Biochemist: The target is an HTH araC/xylS-type domain-containing protein from Bacillota: MRIQDIADELYLNANYLSEIFRQHEGLTITDFILREKVGLTKNLLSYSPYSYSEIAAYLGFSSQSHLGKTFKKHTGMTLKQYRDQFGVREF

The starting nanobody, numbered sequentially along its chain, is: QVQLQESGGGLVQAGGSLRVSCAASGRGPLLYLMAWFRQAPGKEREFLAAMFFSGFEIYGDSVRGRFTISRDYAKNSVDLQLDGLRPEDTAVYYCAALRPLQLVFREENVEYWGQGTQVTVSS

This is the structural model for those sequences.
């Protein structure tokens, strides 16, 4: 379903994915994409003025609450806690 | 709109090293995957390396083990350390920005290119 759609999009260069998955035994395509979304969320919280709802929409989360739960599960912090601690105000 | 400016190219003897750097500016460079390509005379642009937001790195086959990519989000820069250079590494090196979650590193998938920096490796 959604994993299959992602796998179809990733088919074009198996060498890149094979190297990553070889180095990280047990990593799924779903987990790789989720880690990528969390990493981008950290960057947007730290270095951009985007709202939590804008981040959620951009990255394909169903809601700000969905993003927040996922982010806390992977980082141990809420979106607000992370932005308060690591945010840079250059807007 | 994202603007990319490469620097650090030059002339080096075979076996030597260089560090090329890419400064990203404008609104939104934090939303893009950053990658390096190169183009040797008479050849198509070749993917070299990319840095994922999760911290995973990927490298093209021709440069794996010799080149190292790094990214500094605070400075909005991405660097490529070029070690063990050979004459066939002579090329214009290009910084590239691709949409996030784009995992196909082909020339037609690049949103923004830098102007390039020349690396010349003498024998």
């Amino acid at each position: 379903m959604r994993i299959q759609d992602i796998a179809d999009e990733l088919y074009l260069n198996a060498n890149y994915l094979s190297e990553i998955f070889r180095q990280h035994e047990g990593l799924t395509i779903t987990d790789f994409i989720l880690r990528e979304k969390v990493g981008l969320t950290k960057n947007l919280l730290s270095y951009s003025p985007y709202s939590y709802s804008e981040i959620a929409a951009y990255l394909g989360f169903s809601s700000q609450s969905h993003l927040g739960k996922t982010f806390k599960k992977h980082t141990g912090m809420t979106l607000k806690q992370y932005r308060d601690q690591f945010g840079v105000r250059e807007f | 709109q994202v603007q990319l400016q490469e620097s650090g190219g030059g002339l080096v003897q075979a076996g030597g090293s260089l560090r090329v750097s890419c400064a990203a500016s404008g609104r939104g460079p934090l939303l893009y995957l950053m990658a390096w390509f190169r183009q040797a005379p008479g050849k198509e642009r070749e993917f070299l390396a990319a840095m994922f937001f999760s911290g995973f790195e990927i490298y093209g086959d021709s440069v794996r083990g010799r080149f190292t990519i790094s990214r500094d989000y605070a400075k909005n820069s991405v660097d490529l350390q070029l070690d063990g250079l050979r004459p066939e590494d002579t090329a214009v090196y290009y910084c590239a920005a691709l949409r996030p979650l784009q995992l196909v590193f082909r020339e037609e998938n690049v949103e923004y290119w830098g102007q390039g920096t020349q690396v010349t490796v003498s024998s």

Structural biologist: All structures and binding effects here are computed, not measured.

Biochemist: Is the nanobody improved by Leu30 to Val, Phe53 to Tyr and Leu103 to Gly?

Structural biologist: It appears not; predicted binding worsens. In the parent sequence, Leu30 in CDR1 touches the target's Tyr47, Phe53 in CDR2 covers its Glu36, Gly39 and Leu40, and Leu103 in CDR3 meets its Leu10 and Phe32. The variant cannot be placed reliably, so the cause is unclear.

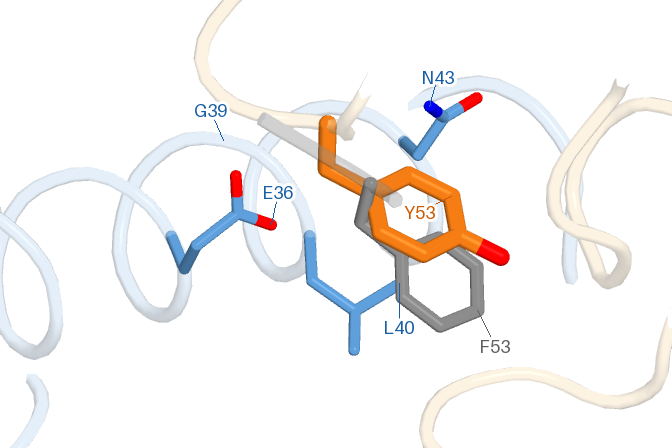
Phe53 to Tyr near the target's Glu36, Gly39, Leu40 and Asn43, with the old side chain gray, the new one orange and target residues blue. Dashes in these pictures mark polar contacts in a single prediction; a bond that most other predictions lack is treated as absent in the text.

Biochemist: What happens with Phe56 to Leu, Ile58 to Val and Leu101 to Phe?

Structural biologist: Predicted binding improves, making this the parent sequence. Leu56 keeps the target's His24 and Phe32 but trades Ile20 and Leu27 for Arg35. Val58 keeps the target's Ile20 and trades Tyr16 for Glu19. Phe101 adds the target's Ile6 to Glu36 and Lys37. Binder residues 57 and 59 also gain backbone hydrogen bonds, so the credit is hard to divide.

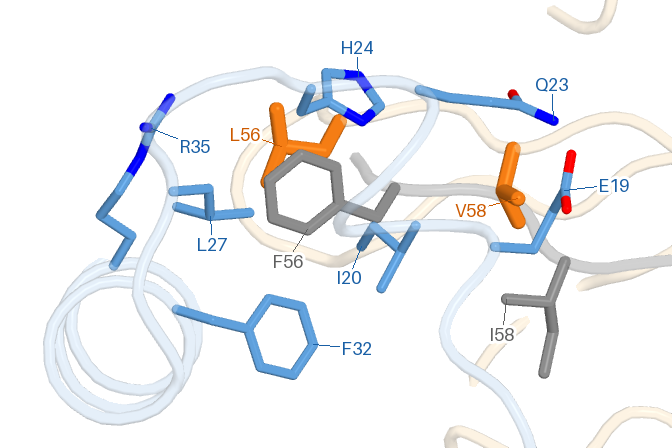
Phe56 to Leu and Ile58 to Val near the target's Glu19, Ile20, His24, Phe32 and Arg35.

Biochemist: Is binding gained or reduced with Phe101 to Met?

Structural biologist: Reduced, by prediction. Methionine keeps the target's Glu36 but loses Ile6 and Lys37. A flexible chain probably fills this space less well than a flat ring.

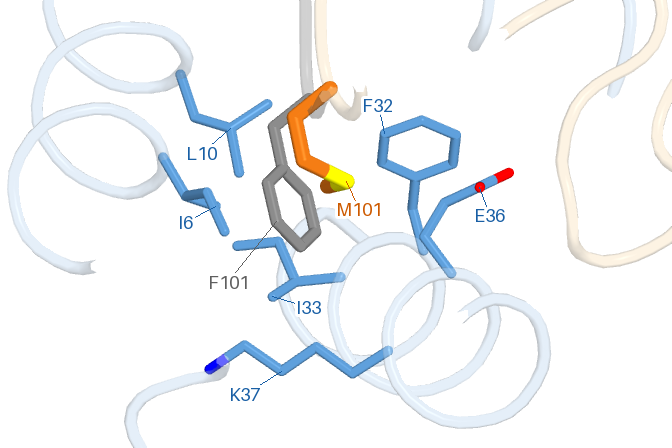
Phe101 to Met near the target's Ile6, Glu36 and Lys37.

Biochemist: How does a variant with Leu30 to Val, Ser54 to Gly and Pro100 to Leu compare with the parent sequence?

Structural biologist: Its predicted affinity falls short. Val30 adds contact with the target's Asn43 and Leu44, and Leu100 meets its Leu40 as proline does. But Gly54 has no side chain to rest against the target's Arg35, and the binder's Phe101 and Leu103 lose contacts, which may outweigh the gain.

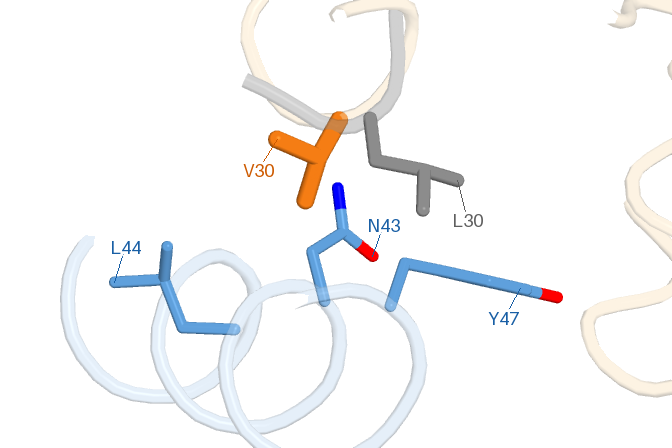
Leu30 to Val near the target's Asn43, Leu44 and Tyr47.

Biochemist: Is binding worse after Phe53 to Tyr, Tyr59 to Ser and Leu103 to Asn?

Structural biologist: Yes, far worse in the prediction. Tyr53 and Ser59 keep the old contacts, but Asn103 leaves the target's Leu10 and Phe32, and the nanobody moves. A polar amide plausibly suits that hydrophobic patch poorly.

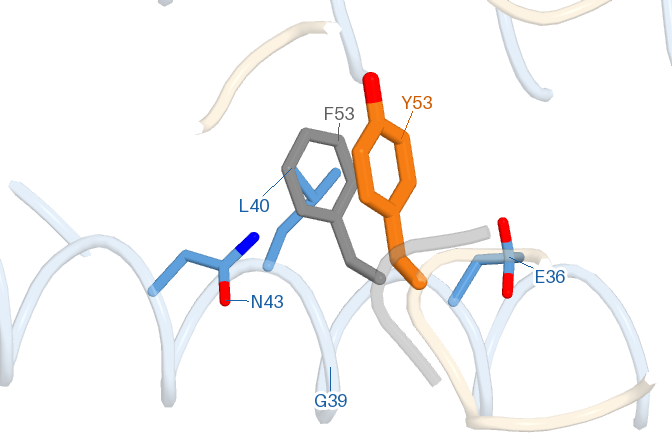
Phe53 to Tyr near the target's Glu36, Gly39 and Leu40.

Biochemist: Do Ser54 to Thr, Tyr59 to Leu and Arg106 to Glu improve it?

Structural biologist: It appears not; predicted binding worsens sharply. Thr54 adds a hydrogen bond to the target's Glu36, but Leu59 loses the backbone hydrogen bond to its Gln23, and Glu106 only grazes its Tyr16, against which arginine rests. Either loss could matter.

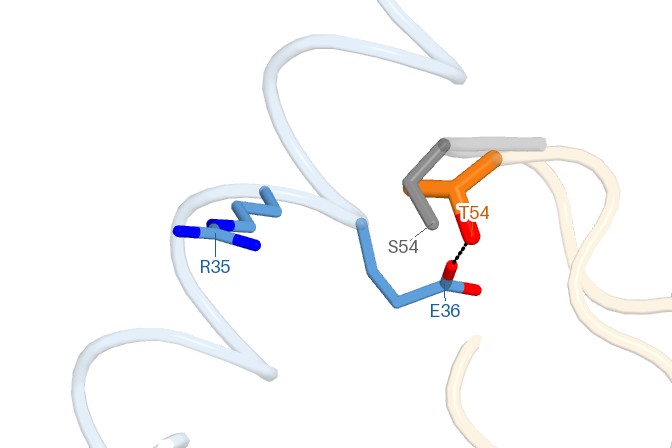
Ser54 to Thr near the target's Arg35 and Glu36.

Biochemist: What happens if we go with Leu56 to Arg, Glu57 to Thr and Val104 to Arg?

Structural biologist: Predicted binding gets much weaker. Arg56 abandons the target's His24 and Arg35 and only skims Phe32. Thr57 loses the backbone bond to the target's His24, and Arg104 leaves its Tyr16. Positive charge beside the target's Arg35 is one plausible problem.

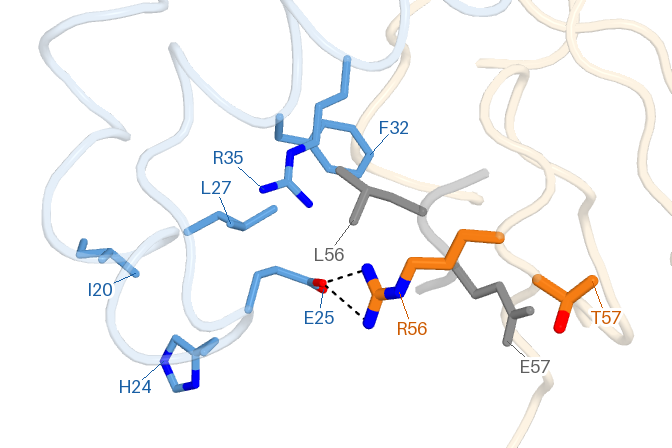
Leu56 to Arg and Glu57 to Thr near the target's His24, Phe32 and Arg35.

Biochemist: Is binding gained or reduced with Ser54 to Gln, Gln102 to Lys and Val104 to Leu?

Structural biologist: The prediction is reduced binding. Gln54 adds hydrogen bonds to the target's Glu36 and Phe32 backbone, position 102 still has no lasting partner, and residue 104 moves from the target's Tyr16 to Glu9 and Leu10. The nanobody slides, losing backbone bonds to the target's Asn43 and His24, perhaps the price of longer side chains.

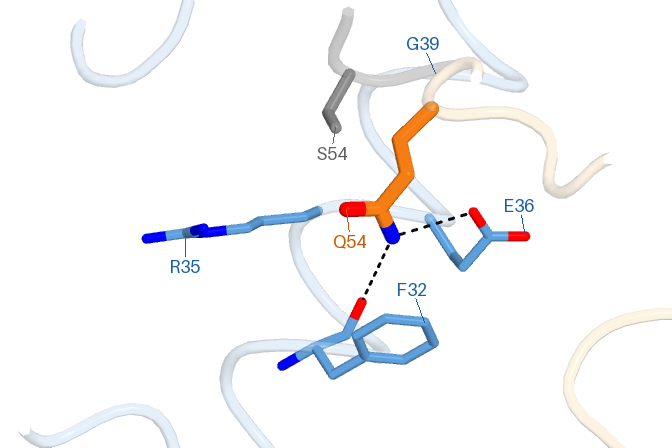
Ser54 to Gln near the target's Phe32, Arg35 and Glu36.

Biochemist: How does the Phe52 to Tyr variant compare in affinity?

Structural biologist: It is predicted to outperform the parent sequence, and replaces it. Both rings lie against the target's Ile20, Phe32 and Glu36, so the local contacts don't explain the gain. Elsewhere, the binder's Leu31, Ala74 and Pro100 find new partners, while its Arg64 loses a salt bridge to the target's Glu19.

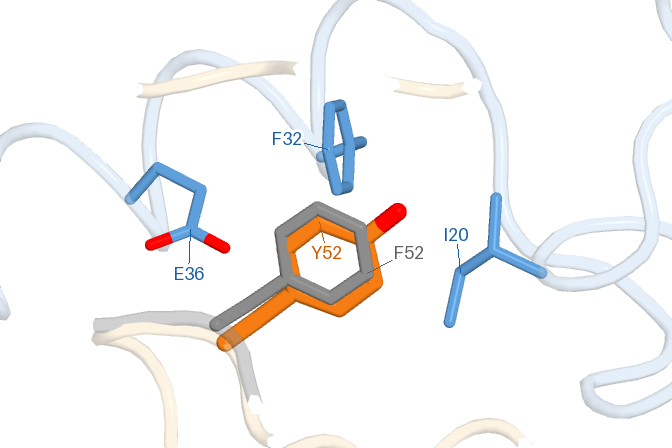
Phe52 to Tyr near the target's Ile20, Phe32 and Glu36.

Biochemist: Does it bind worse after Phe53 to Leu?

Structural biologist: Yes, it is predicted to. Leucine keeps the backbone hydrogen bond to the target's Glu36 and still touches Gly39 and Leu40, but no longer lies against Glu36. Glycine leaves a flat spot on the target's helix, which a broad ring probably covers better.

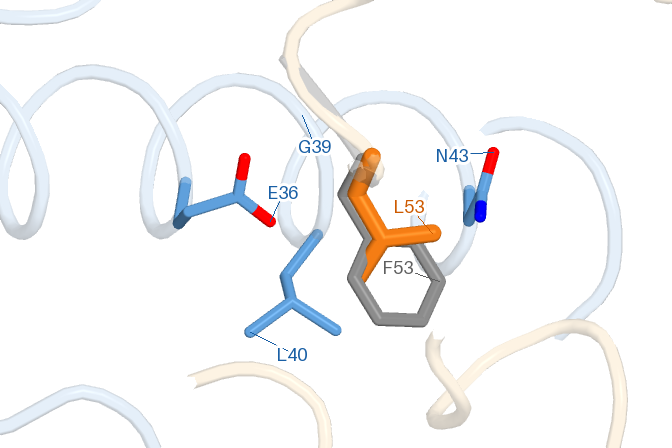
Phe53 to Leu near the target's Glu36, Gly39 and Leu40.

Biochemist: Is the nanobody improved by Glu57 to Thr alone?

Structural biologist: It appears not; predicted binding is about the same, so the parent sequence stands. Both residues bond to the target's His24 through the backbone, which probably explains the tolerance.

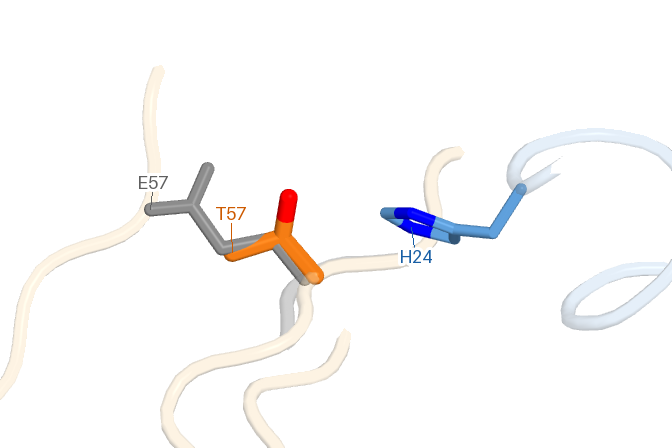
Glu57 to Thr near the target's His24.

Biochemist: What happens with Leu30 to Phe, Phe53 to Arg and Pro100 to Met?

Structural biologist: Binding is predicted to weaken greatly. Phe30 trades the target's Asn43 and Tyr47 for Leu44, and Met100 trades its Ile3 for Leu40. Arg53 keeps the backbone bond to the target's Glu36 but forms no salt bridge and stops lying against it, so opposite charge seems no substitute for the ring.

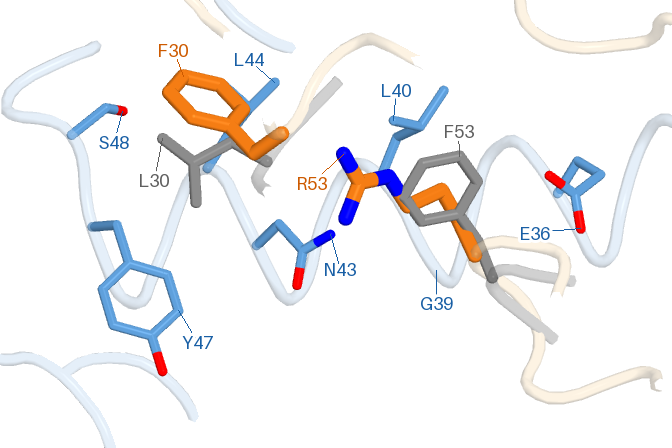
Phe53 to Arg and Leu30 to Phe near the target's Glu36, Leu40, Leu44 and Tyr47.

Biochemist: Is binding gained or reduced with Leu30 to Ile, Phe53 to Asn and Val110 to Phe?

Structural biologist: Greatly reduced, by prediction. Ile30 keeps leucine's partners, and position 110 stays off the interface. Asn53 adds hydrogen bonds to the target's Glu36 and Asn43. The contacts alone don't explain the drop, though a small amide buries less hydrophobic surface than phenylalanine.

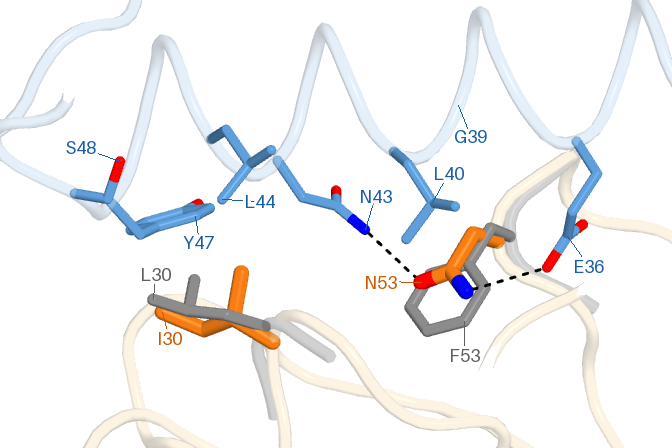
Phe53 to Asn and Leu30 to Ile near the target's Glu36, Leu40, Asn43 and Tyr47.

Biochemist: How does a variant with Arg27 to Gln, Glu57 to Thr and Pro100 to Leu compare?

Structural biologist: It beats the parent sequence in predicted affinity and is carried forward. Gln27 gives up a faint contact with the target's Tyr50, Thr57 keeps the bond to its His24, and residue 100 moves from its Ile3 to Leu40. The binder's Phe53 also reaches the target's Asn43. Thr57 alone is neutral and Leu100 also appears in a weaker variant, so the gain may depend on the combination.

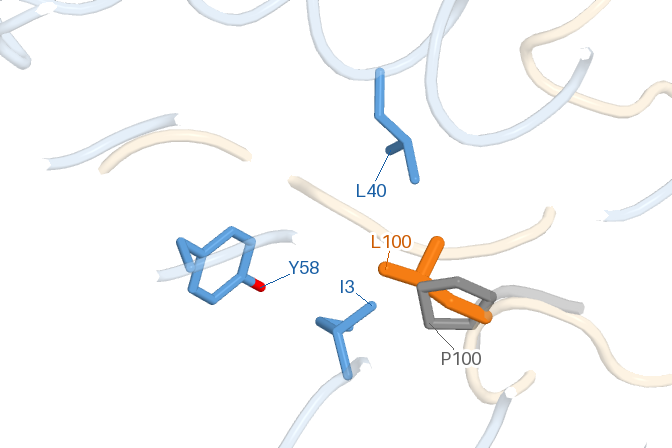
Pro100 to Leu near the target's Ile3, Leu40 and Tyr58.

Biochemist: Is binding worse after Thr57 to Tyr, Val58 to Asn and Tyr59 to Trp?

Structural biologist: Yes, predicted binding is far worse. The nanobody moves and this stretch detaches, losing backbone bonds to the target's His24 and Gln23 and valine's contact with its Glu19 and Ile20. Added bulk, polarity at position 58, or both could be responsible.

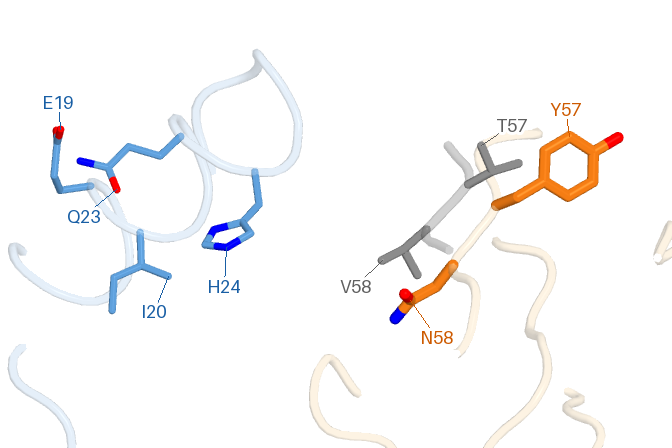
Val58 to Asn and Thr57 to Tyr near the target's Glu19, Ile20, Gln23 and His24.

Biochemist: Do Pro29 to Phe, Phe53 to Tyr and Phe101 to Arg improve it?

Structural biologist: It appears not; predicted binding drops steeply. The nanobody shifts, Phe29 trades the target's Leu44 and Ser48 for Tyr47, and Tyr53 loses its Asn43. Phe101 nestles among the target's Ile3, Ile6, Leu10, Ile33, Glu36 and Leu40, whereas Arg101 only makes a backbone bond to Glu9. That largely hydrophobic pocket probably disfavors charge.

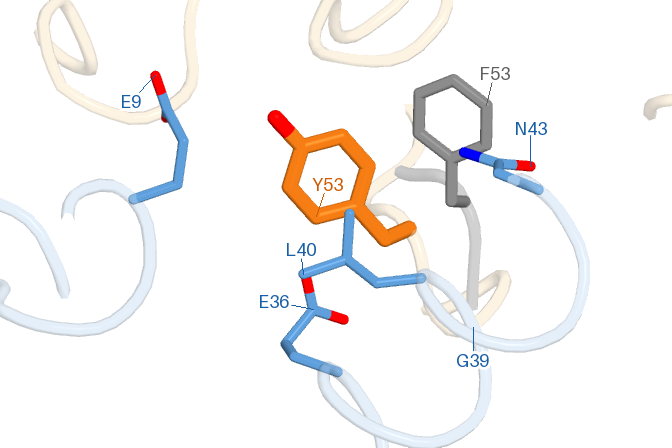
Phe53 to Tyr near the target's Glu36, Gly39, Leu40 and Asn43.

Biochemist: What happens with Tyr52 to Phe, Phe53 to Leu and Phe101 to Trp?

Structural biologist: Modelled binding gets much weaker, and the nanobody docks differently. Phe52 loses the target's Ile20, Leu53 touches less of the helix, and Trp101 leaves the pocket for the target's Tyr58 and Leu59. Tryptophan may be too large, but the other two changes are each unfavorable in earlier comparisons.

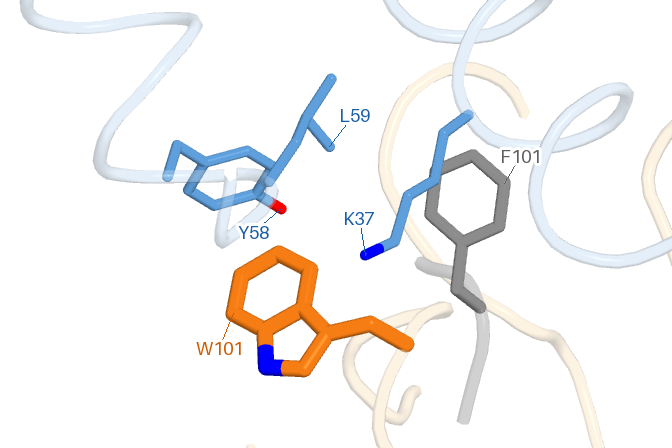
Phe101 to Trp near the target's Lys37, Tyr58 and Leu59, with the old binder laid onto the new pose.

Biochemist: Is binding gained or reduced with Val58 to Glu?

Structural biologist: Sharply reduced, in the prediction. Glutamate loses valine's contact with the target's Glu19 and Ile20, the nanobody shifts, and its Tyr59 loses the backbone bond to the target's Gln23. Repulsion from Glu19 and lost hydrophobic contact are the likely reasons.

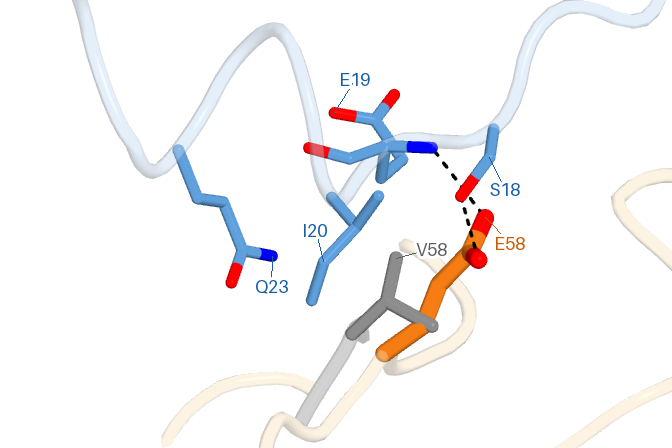
Val58 to Glu near the target's Glu19, Ile20 and Gln23.

Biochemist: Which design is best overall?

Structural biologist: The one carrying Gln27, Tyr52, Leu56, Thr57, Val58, Leu100 and Phe101. Its modelled interface is confident, and it is predicted to bind far better than the start: QVQLQESGGGLVQAGGSLRVSCAASGQGPLLYLMAWFRQAPGKEREFLAAMYFSGLTVYGDSVRGRFTISRDYAKNSVDLQLDGLRPEDTAVYYCAALRLFQLVFREENVEYWGQGTQVTVSS

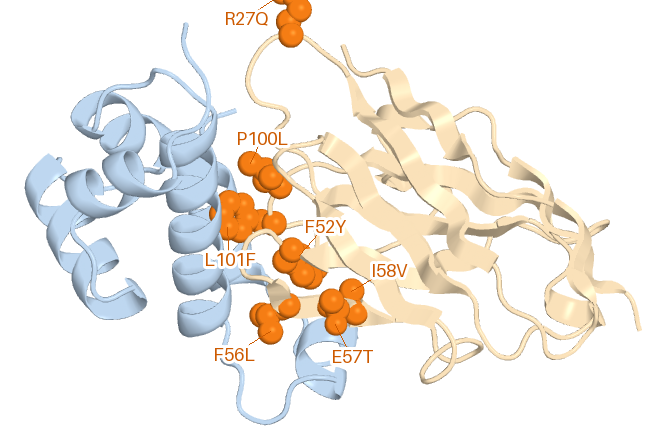
The final complex, with the target pale blue, the binder pale orange and side chains that differ from the start as orange spheres.

Biochemist: What does this target want from a binder?

Structural biologist: The predictions favor hydrophobic and aromatic side chains from CDR2 and CDR3 against its helices. Single mutations give the firmest evidence: Tyr52 against the target's Ile20, Phe32 and Glu36; Phe53 across its Glu36, Gly39 and Leu40; Phe101 in the pocket around its Ile6; and uncharged Val58 beside its Glu19 and Ile20.

Combined mutations suggest keeping leucines at binder positions 56, 100 and 103, a small serine at 54, and the backbone bonds from 57 and 59 to the target's His24 and Gln23. Position 57 accepts glutamate or threonine.

The predictions disfavor replacing Phe53 or Phe101, putting charge at 56 or 58, and trading hydrophobic contact for extra hydrogen bonds.